Mutating a minibinder against a helix-turn-helix regulator

The target is a helix-turn-helix transcriptional regulator from Paenibacillaceae, possibly a single domain of it: MLGHVLIPENIGSTGSPDALTHAEREVLQLLAKEKTNKEIALELAISQRTVEYHLASINQKLGVKTRIGAIVKGFELGLLF

The starting design is a 66-residue minibinder: SEREALKGLIAFFKLLKRFRETGEVDLEDLERHREHIKKYGPVFGEHYPRLLRMAERAIEKARRLA

Predicted starting complex, target first:
């Protein structure tokens, strides 16, 4: 893997993140833009409780427990740009 | 703080993406991000070793291109 020194590249359609829904992808992208749960809720026109539900689902699907973990996995898996 | 750690992490990944796409990077920027990763190591927890390794490999590659 050369040039592999930069970013883990096994991503997109590979392994781990089989099923982030469109809503979950939108939430993850906004999280990576440093949006709070309240700001995400406002931008997507949903409740904060729904945002929290999506975040819990993202965490479960990515195998992480924290916001930082979700961001790290998102970049590693090519779900964030 | 956790907010500062996250902010720097996001900037680091965007820098790596740009480096991968263009082949060009400011070595001092990479070194600054490595120090940020070290500073917030406790916040990154289990992710710290991999994040540090990514930064060090990027620095190594950038030095070869210089």
């Amino acid at each position: 893997m050369l040039g592999h020194v930069l970013i883990p590249e096994n991503i997109g359609s590979t392994g781990s993140p089989d099923a982030l829904t469109h809503a979950e992808r939108e939430v993850l992208q906004l999280l990576a833009k440093e949006k709070t749960n309240k700001e995400i809720a406002l931008e997507l026109a949903i409740s904060q409780r729904t945002v929290e539900y999506h975040l819990a689902s993202i965490n479960q699907k990515l195998g992480v427990k924290t916001r930082i973990g979700a961001i790290v996995k998102g970049f590693e898996l090519g779900l964030l740009f | 703080s956790e907010r500062e750690a996250l902010k720097g992490l996001i900037a680091f990944f965007k820098l790596l993406k740009r480096f991968r796409e263009t082949g060009e990077v400011d070595l001092e920027d990479l070194e600054r991000h490595r120090e940020h990763i070290k500073k917030y190591g406790p916040v990154f927890g289990e992710h710290y070793p991999r994040l540090l390794r990514m930064a060090e490999r990027a620095i190594e590659k950038a030095r070869r291109l210089a």

The site combines the target's nonpolar A32, I68, I71, V72, F75 and F81 with the acidic E34 and E76. The binder's first helix supplies most of the starting contacts, through E2, L6, K7, I10, F13 and K17. Its second helix adds F44, and its third adds H47 and R50. All structures and binding effects here come from computation rather than measurement. Each candidate carries mutations in the binder and is compared with the parent sequence, the best design up to that point.

1. Which word fits the predicted binding of the L9Y/R57Y candidate, stronger or weaker? Neither; it is about equal, and the starting design remains the parent sequence. In the first helix, L9 only grazes the target's I68, I71 and V72, whereas tyrosine rests against V72 and F75. In the third helix, Y57 reaches the target's M1 and L6, where arginine had no lasting contact. However, the binder's I10 loses the target's A32 and its K17 loses F81, so gains and losses may cancel.

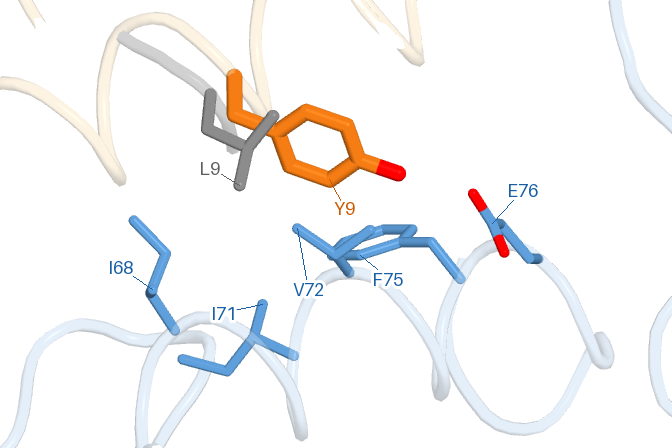
L9Y near the target's I68, I71, V72 and F75, with the old side chain in gray, the new one in orange and target residues in blue. Only one of the repeated predictions is pictured each time, with dashes for its possible hydrogen bonds; the text counts only contacts that most of the models share.

2. What does K17I/F44R do to the binder's predicted affinity? It lowers it, and the candidate is set aside. In the parent sequence, K17 lies against the target's F81 and F44 against its I68. The mutant cannot be placed on the target with confidence, so its contacts are unknown. Putting a charged arginine where a ring covered an isoleucine is a plausible cause, but neither mutation is tested alone.

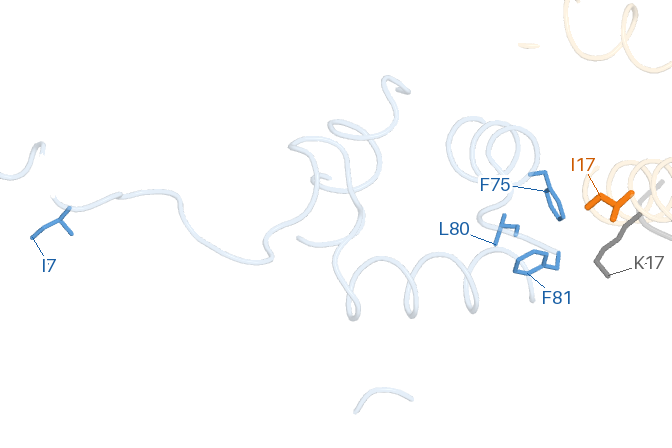
K17I with the target's I7, F75, L80 and F81.

3. Is it true that K61L would leave binding unaffected? No, binding is predicted to drop, and the mutation is not kept. Position 61 is in the binder's third helix, and neither lysine nor leucine keeps any hold on the target from there. The contacts do not explain this result.

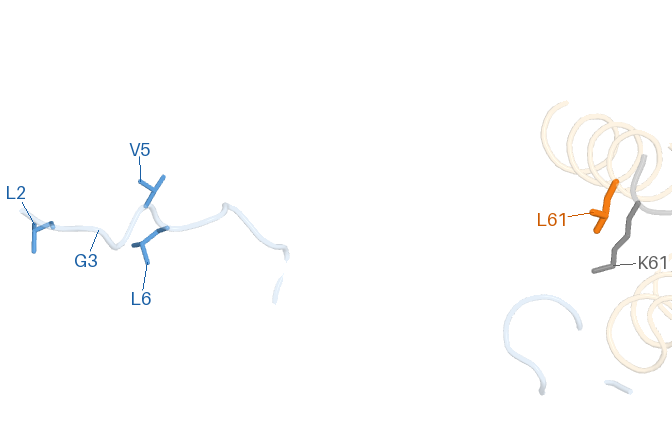
K61L with the target's L2, G3, V5 and L6.

4. How does L16I affect the modelled binding? It leaves it essentially unchanged, so the parent sequence stays. Neither side chain at this first-helix position consistently touches the target. The two are nonpolar and the same size, which probably makes the exchange easy to accommodate.

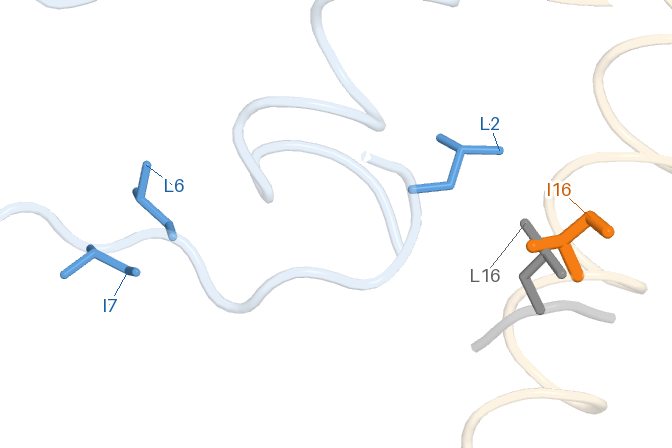
L16I with the target's L2, L6 and I7.

5. Would K17W/R57K be a predicted gain or a loss for binding? Neither one, and it is not carried forward. Despite its size, tryptophan only brushes the target's F81, which the lysine lay against. Position 57 stays positive and makes no regular contact before or after. The close contact between the binder's K17 and the target's F81 appears to be dispensable.

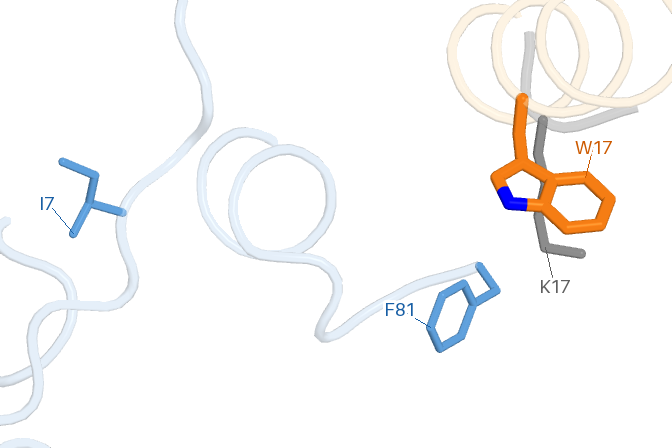
K17W with the target's I7 and F81.

6. Is the L16P/K17E candidate expected to bind more strongly or more weakly? More weakly, so it is dropped. Position 16 still has no part in the interface, E17 keeps only a faint touch on the target's F81, and the binder's L51 gains contact with the target's V72. Since isoleucine at 16 and a looser contact at 17 are both tolerated, one suspect is proline, which lacks a backbone NH and could distort the first helix. The charge reversal at 17 may also contribute.

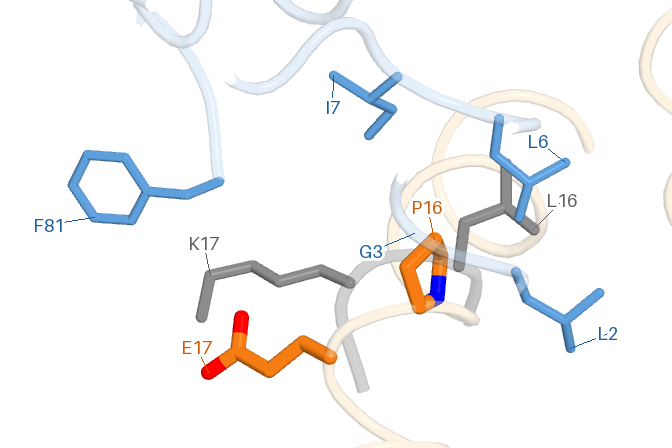
L16P/K17E with the target's L2, L6, I7 and F81.

7. What does L9W do to the computed affinity? It lowers it, and L9 stays. Like the earlier tyrosine, tryptophan replaces leucine's glancing contacts with firmer ones to the target's V72 and F75. This time the binder moves on the target: its R3 and K7 form salt bridges with the target's E34, and its K17 leaves F81. Tyrosine was tolerated alongside R57Y, so the larger double ring may simply be too bulky here, even though it brings new contacts.

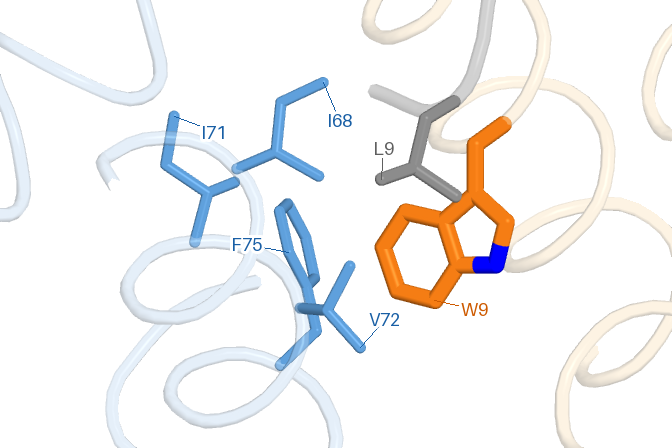
L9W with the target's I68, I71, V72 and F75.

8. Would V43R/R57Y leave binding as it is? Yes, it is predicted to be essentially unaffected, and the parent sequence stands. Arginine at 43, in the second helix, skims the target's I68 just as valine did. Y57 adds only a light touch on the target's M1 and L2, while the binder's L51 meets the target's V72. Both mutated positions seem peripheral enough to accept quite different chemistry.

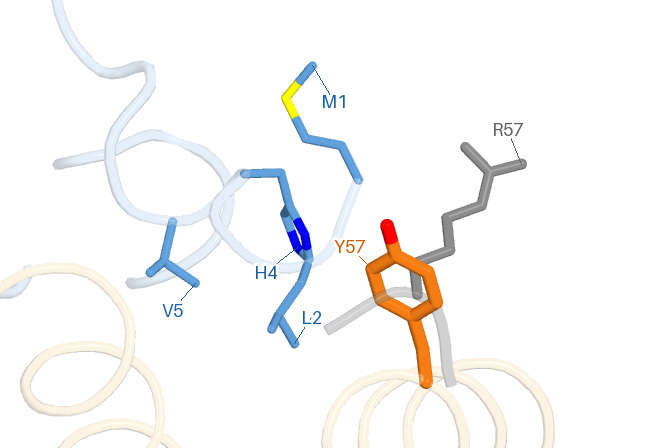
R57Y with the target's M1, L2, H4 and V5.

9. What effect does I10Q/F13D have on predicted binding? It impairs it, and the candidate is discarded. In the parent sequence, I10 covers the target's A32 and F75, and F13 also leans on F75. With glutamine and aspartate there, no reliable binding arrangement emerges. Burying polar or charged groups against a nonpolar surface costs them their water without offering hydrogen bonds in return. That is the likely problem, though the share of each mutation is unknown.

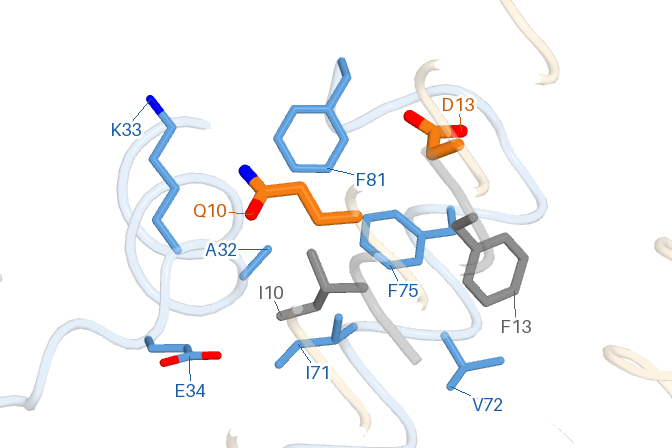
I10Q/F13D with the target's A32, I71, V72, F75 and F81.

10. Does E2D come out as a gain or a loss for modelled binding? Neither one, so E2 is retained. The glutamate at the start of the first helix rests on the target's I68, and the shorter aspartate no longer does. Elsewhere, the binder's L51 picks up the target's V72. An acidic side chain is a poor partner for isoleucine, so the lost contact was probably worth little.

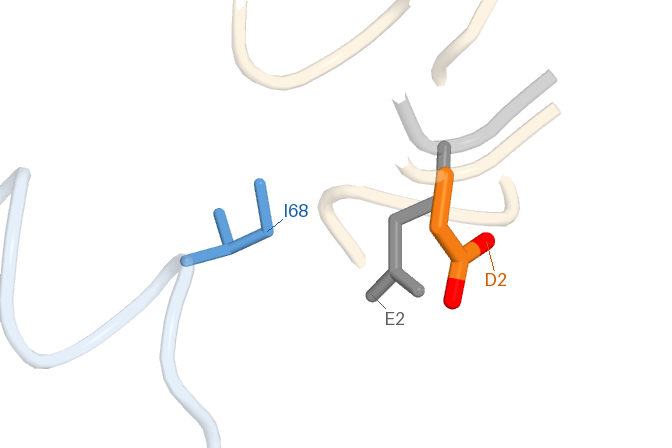
E2D with the target's I68.

11. Stronger or weaker: which describes the predicted binding of K7F? Weaker, and the lysine stays. Both side chains lie against the target's E34, but phenylalanine has no positive charge to complement it. The binder also settles differently, with its I10 losing the target's F75 and its L51 gaining V72. The missing charge, the displacement or both could account for the drop.

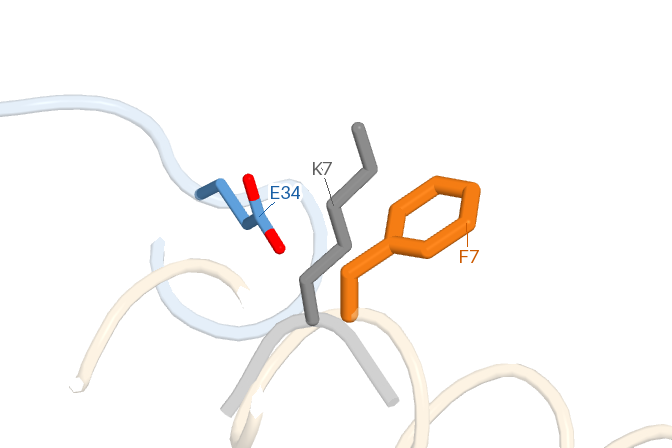
K7F with the target's E34.

12. What does F13L do to the expected affinity? It raises it, and this candidate becomes the parent sequence. Phenylalanine contacts the target's F75, while the smaller leucine reaches both V72 and F75. The binder repositions, so that its R3 forms a salt bridge with the target's E39 and its K14 lies against F75 and F81, although its H47 leaves the target's G69. Leucine keeps the position nonpolar and apparently lets the first helix sit more favorably.

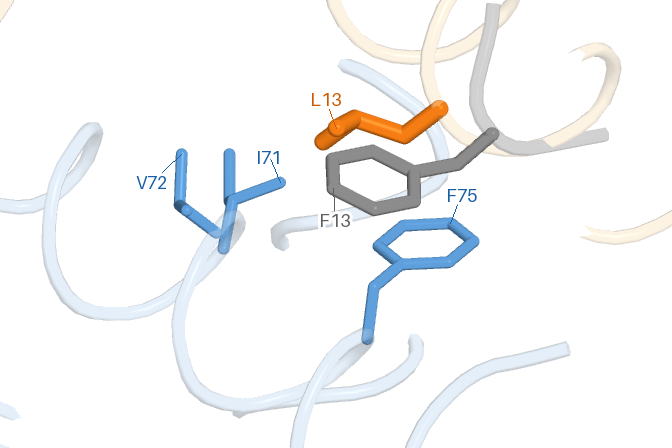
F13L with the target's I71, V72 and F75.

13. Is it true that I10V/H47N makes no difference to binding? No, binding is predicted to rise, and both mutations join F13L in the parent sequence. Valine keeps isoleucine's contacts with the target's A32 and F75 but gives up the one with E34. In the third helix, asparagine does what histidine does in the F13L design, hydrogen bonding to the target's T66 and resting on I68. The binder's L6 also gains contact with I68. Smaller side chains doing the same jobs may allow a closer fit, but neither mutation can be credited separately.

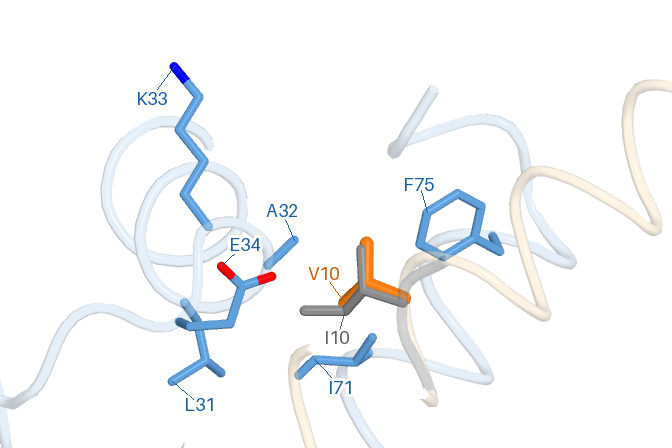
I10V with the target's A32, E34, I71 and F75.

14. How does L6I/R50K change the computed binding? It enhances it greatly, and the pair is carried into a new parent sequence. L6 contacts the target's I68, whereas isoleucine spans E34, I68 and I71. Lysine at 50 preserves arginine's salt bridge with the target's E76, and the binder's R3 now also lies along the target's E34. Isoleucine branches closer to the backbone, which may suit this patch better. The visible changes point toward L6I, but a contribution from R50K cannot be excluded.

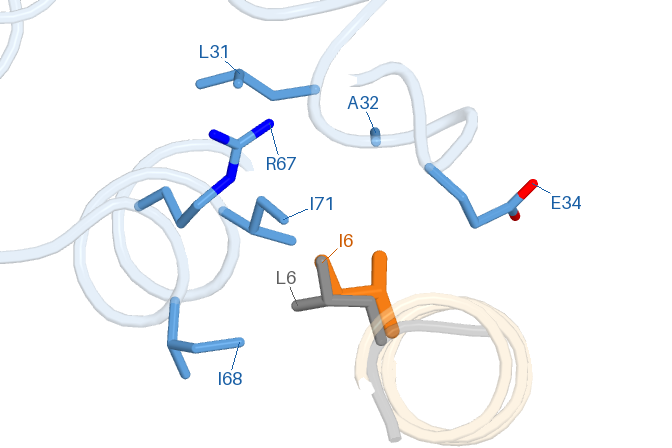
L6I with the target's A32, E34, I68 and I71.

15. Would K7V/K14V be a gain or a loss? A predicted loss, so both lysines are kept. V7 still touches the target's E34, and V14 holds F81 but no longer reaches F75. The binder's I6, L9 and V10 gain contacts with the target's R67, I71 and F81, respectively. Meanwhile, the binder's R3 loses its hydrogen bond to the backbone of the target's E34, its packing against that residue and its salt bridge with E39. The added contacts do not appear to repay these losses. The result agrees with K7F in suggesting a role for positive charge at 7, though K14V may share responsibility.

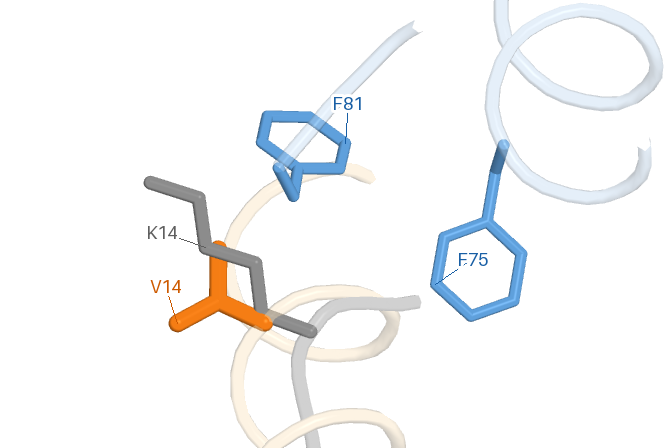
K14V with the target's F75 and F81.

16. Is E46V/K50E predicted to bind more strongly or more weakly? Neither; it is about equal, and the parent sequence is unchanged. In a binder loop, E46 lies against the target's K65, while valine just grazes T66. E50 replaces the salt bridge to the target's E76 with a nearby like charge, and the binder's L9 loses the target's V72. These contacts would suggest a drop, so they do not explain the outcome. The salt bridge may matter little, or E46V may offset its loss.

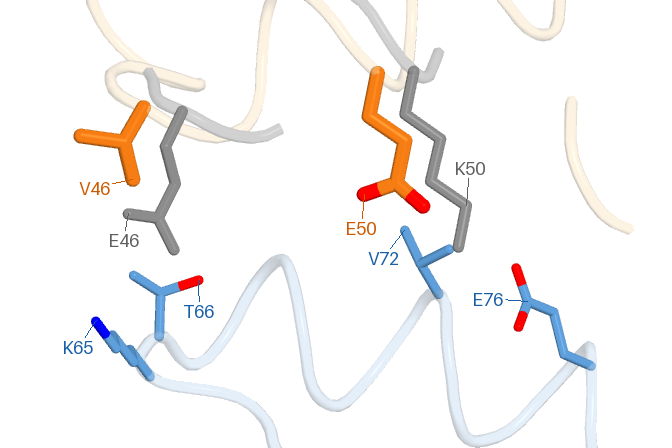
E46V/K50E with the target's K65, T66, V72 and E76.

The best design overall is candidate 14, carrying L6I/I10V/F13L/H47N/R50K. It is predicted to bind far better than the starting design, with a confidently modelled interface: SEREAIKGLVAFLKLLKRFRETGEVDLEDLERHREHIKKYGPVFGENYPKLLRMAERAIEKARRLA

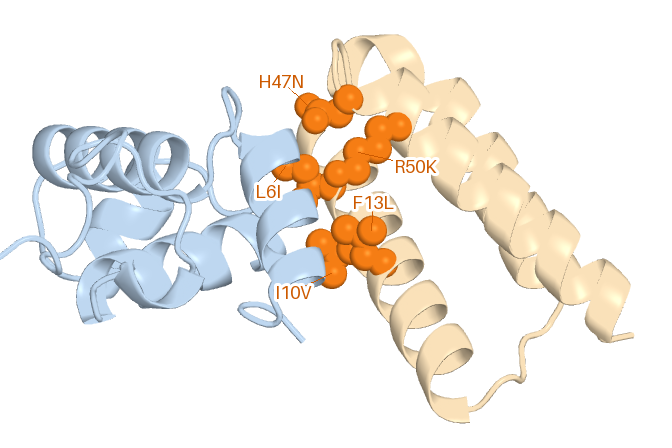
The whole final complex, with the target in pale blue, the binder in pale orange and side chains that differ from the start as orange spheres.

What does this target want from a binder? The predictions favor a helix that presents modestly sized aliphatic side chains to its nonpolar face. The binder's I6 covers the target's I68 and I71, L9 meets I68 and V72, V10 sits on A32 and F75, and L13 spans V72 and F75. From the other helices, F44 adds a nonpolar ring against the target's I68, and the small, polar N47 hydrogen bonds to T66.

Around that core, the predictions favor long, positive side chains: the binder's R3 toward the target's E34 and E39, K7 beside E34, and K14 along F75 and F81. The binder's K50 pairs with the target's E76, but that bridge is not shown to be necessary, and positions 2, 43 and 57 tolerate the changes tried.

The predictions disfavor tryptophan at binder position 9, phenylalanine at 7 and, for unclear reasons, leucine at 61. On evidence from paired mutations, they also argue against polar or charged residues at 10, 13 and 44, proline within the first helix, and valines in place of the lysines at 7 and 14.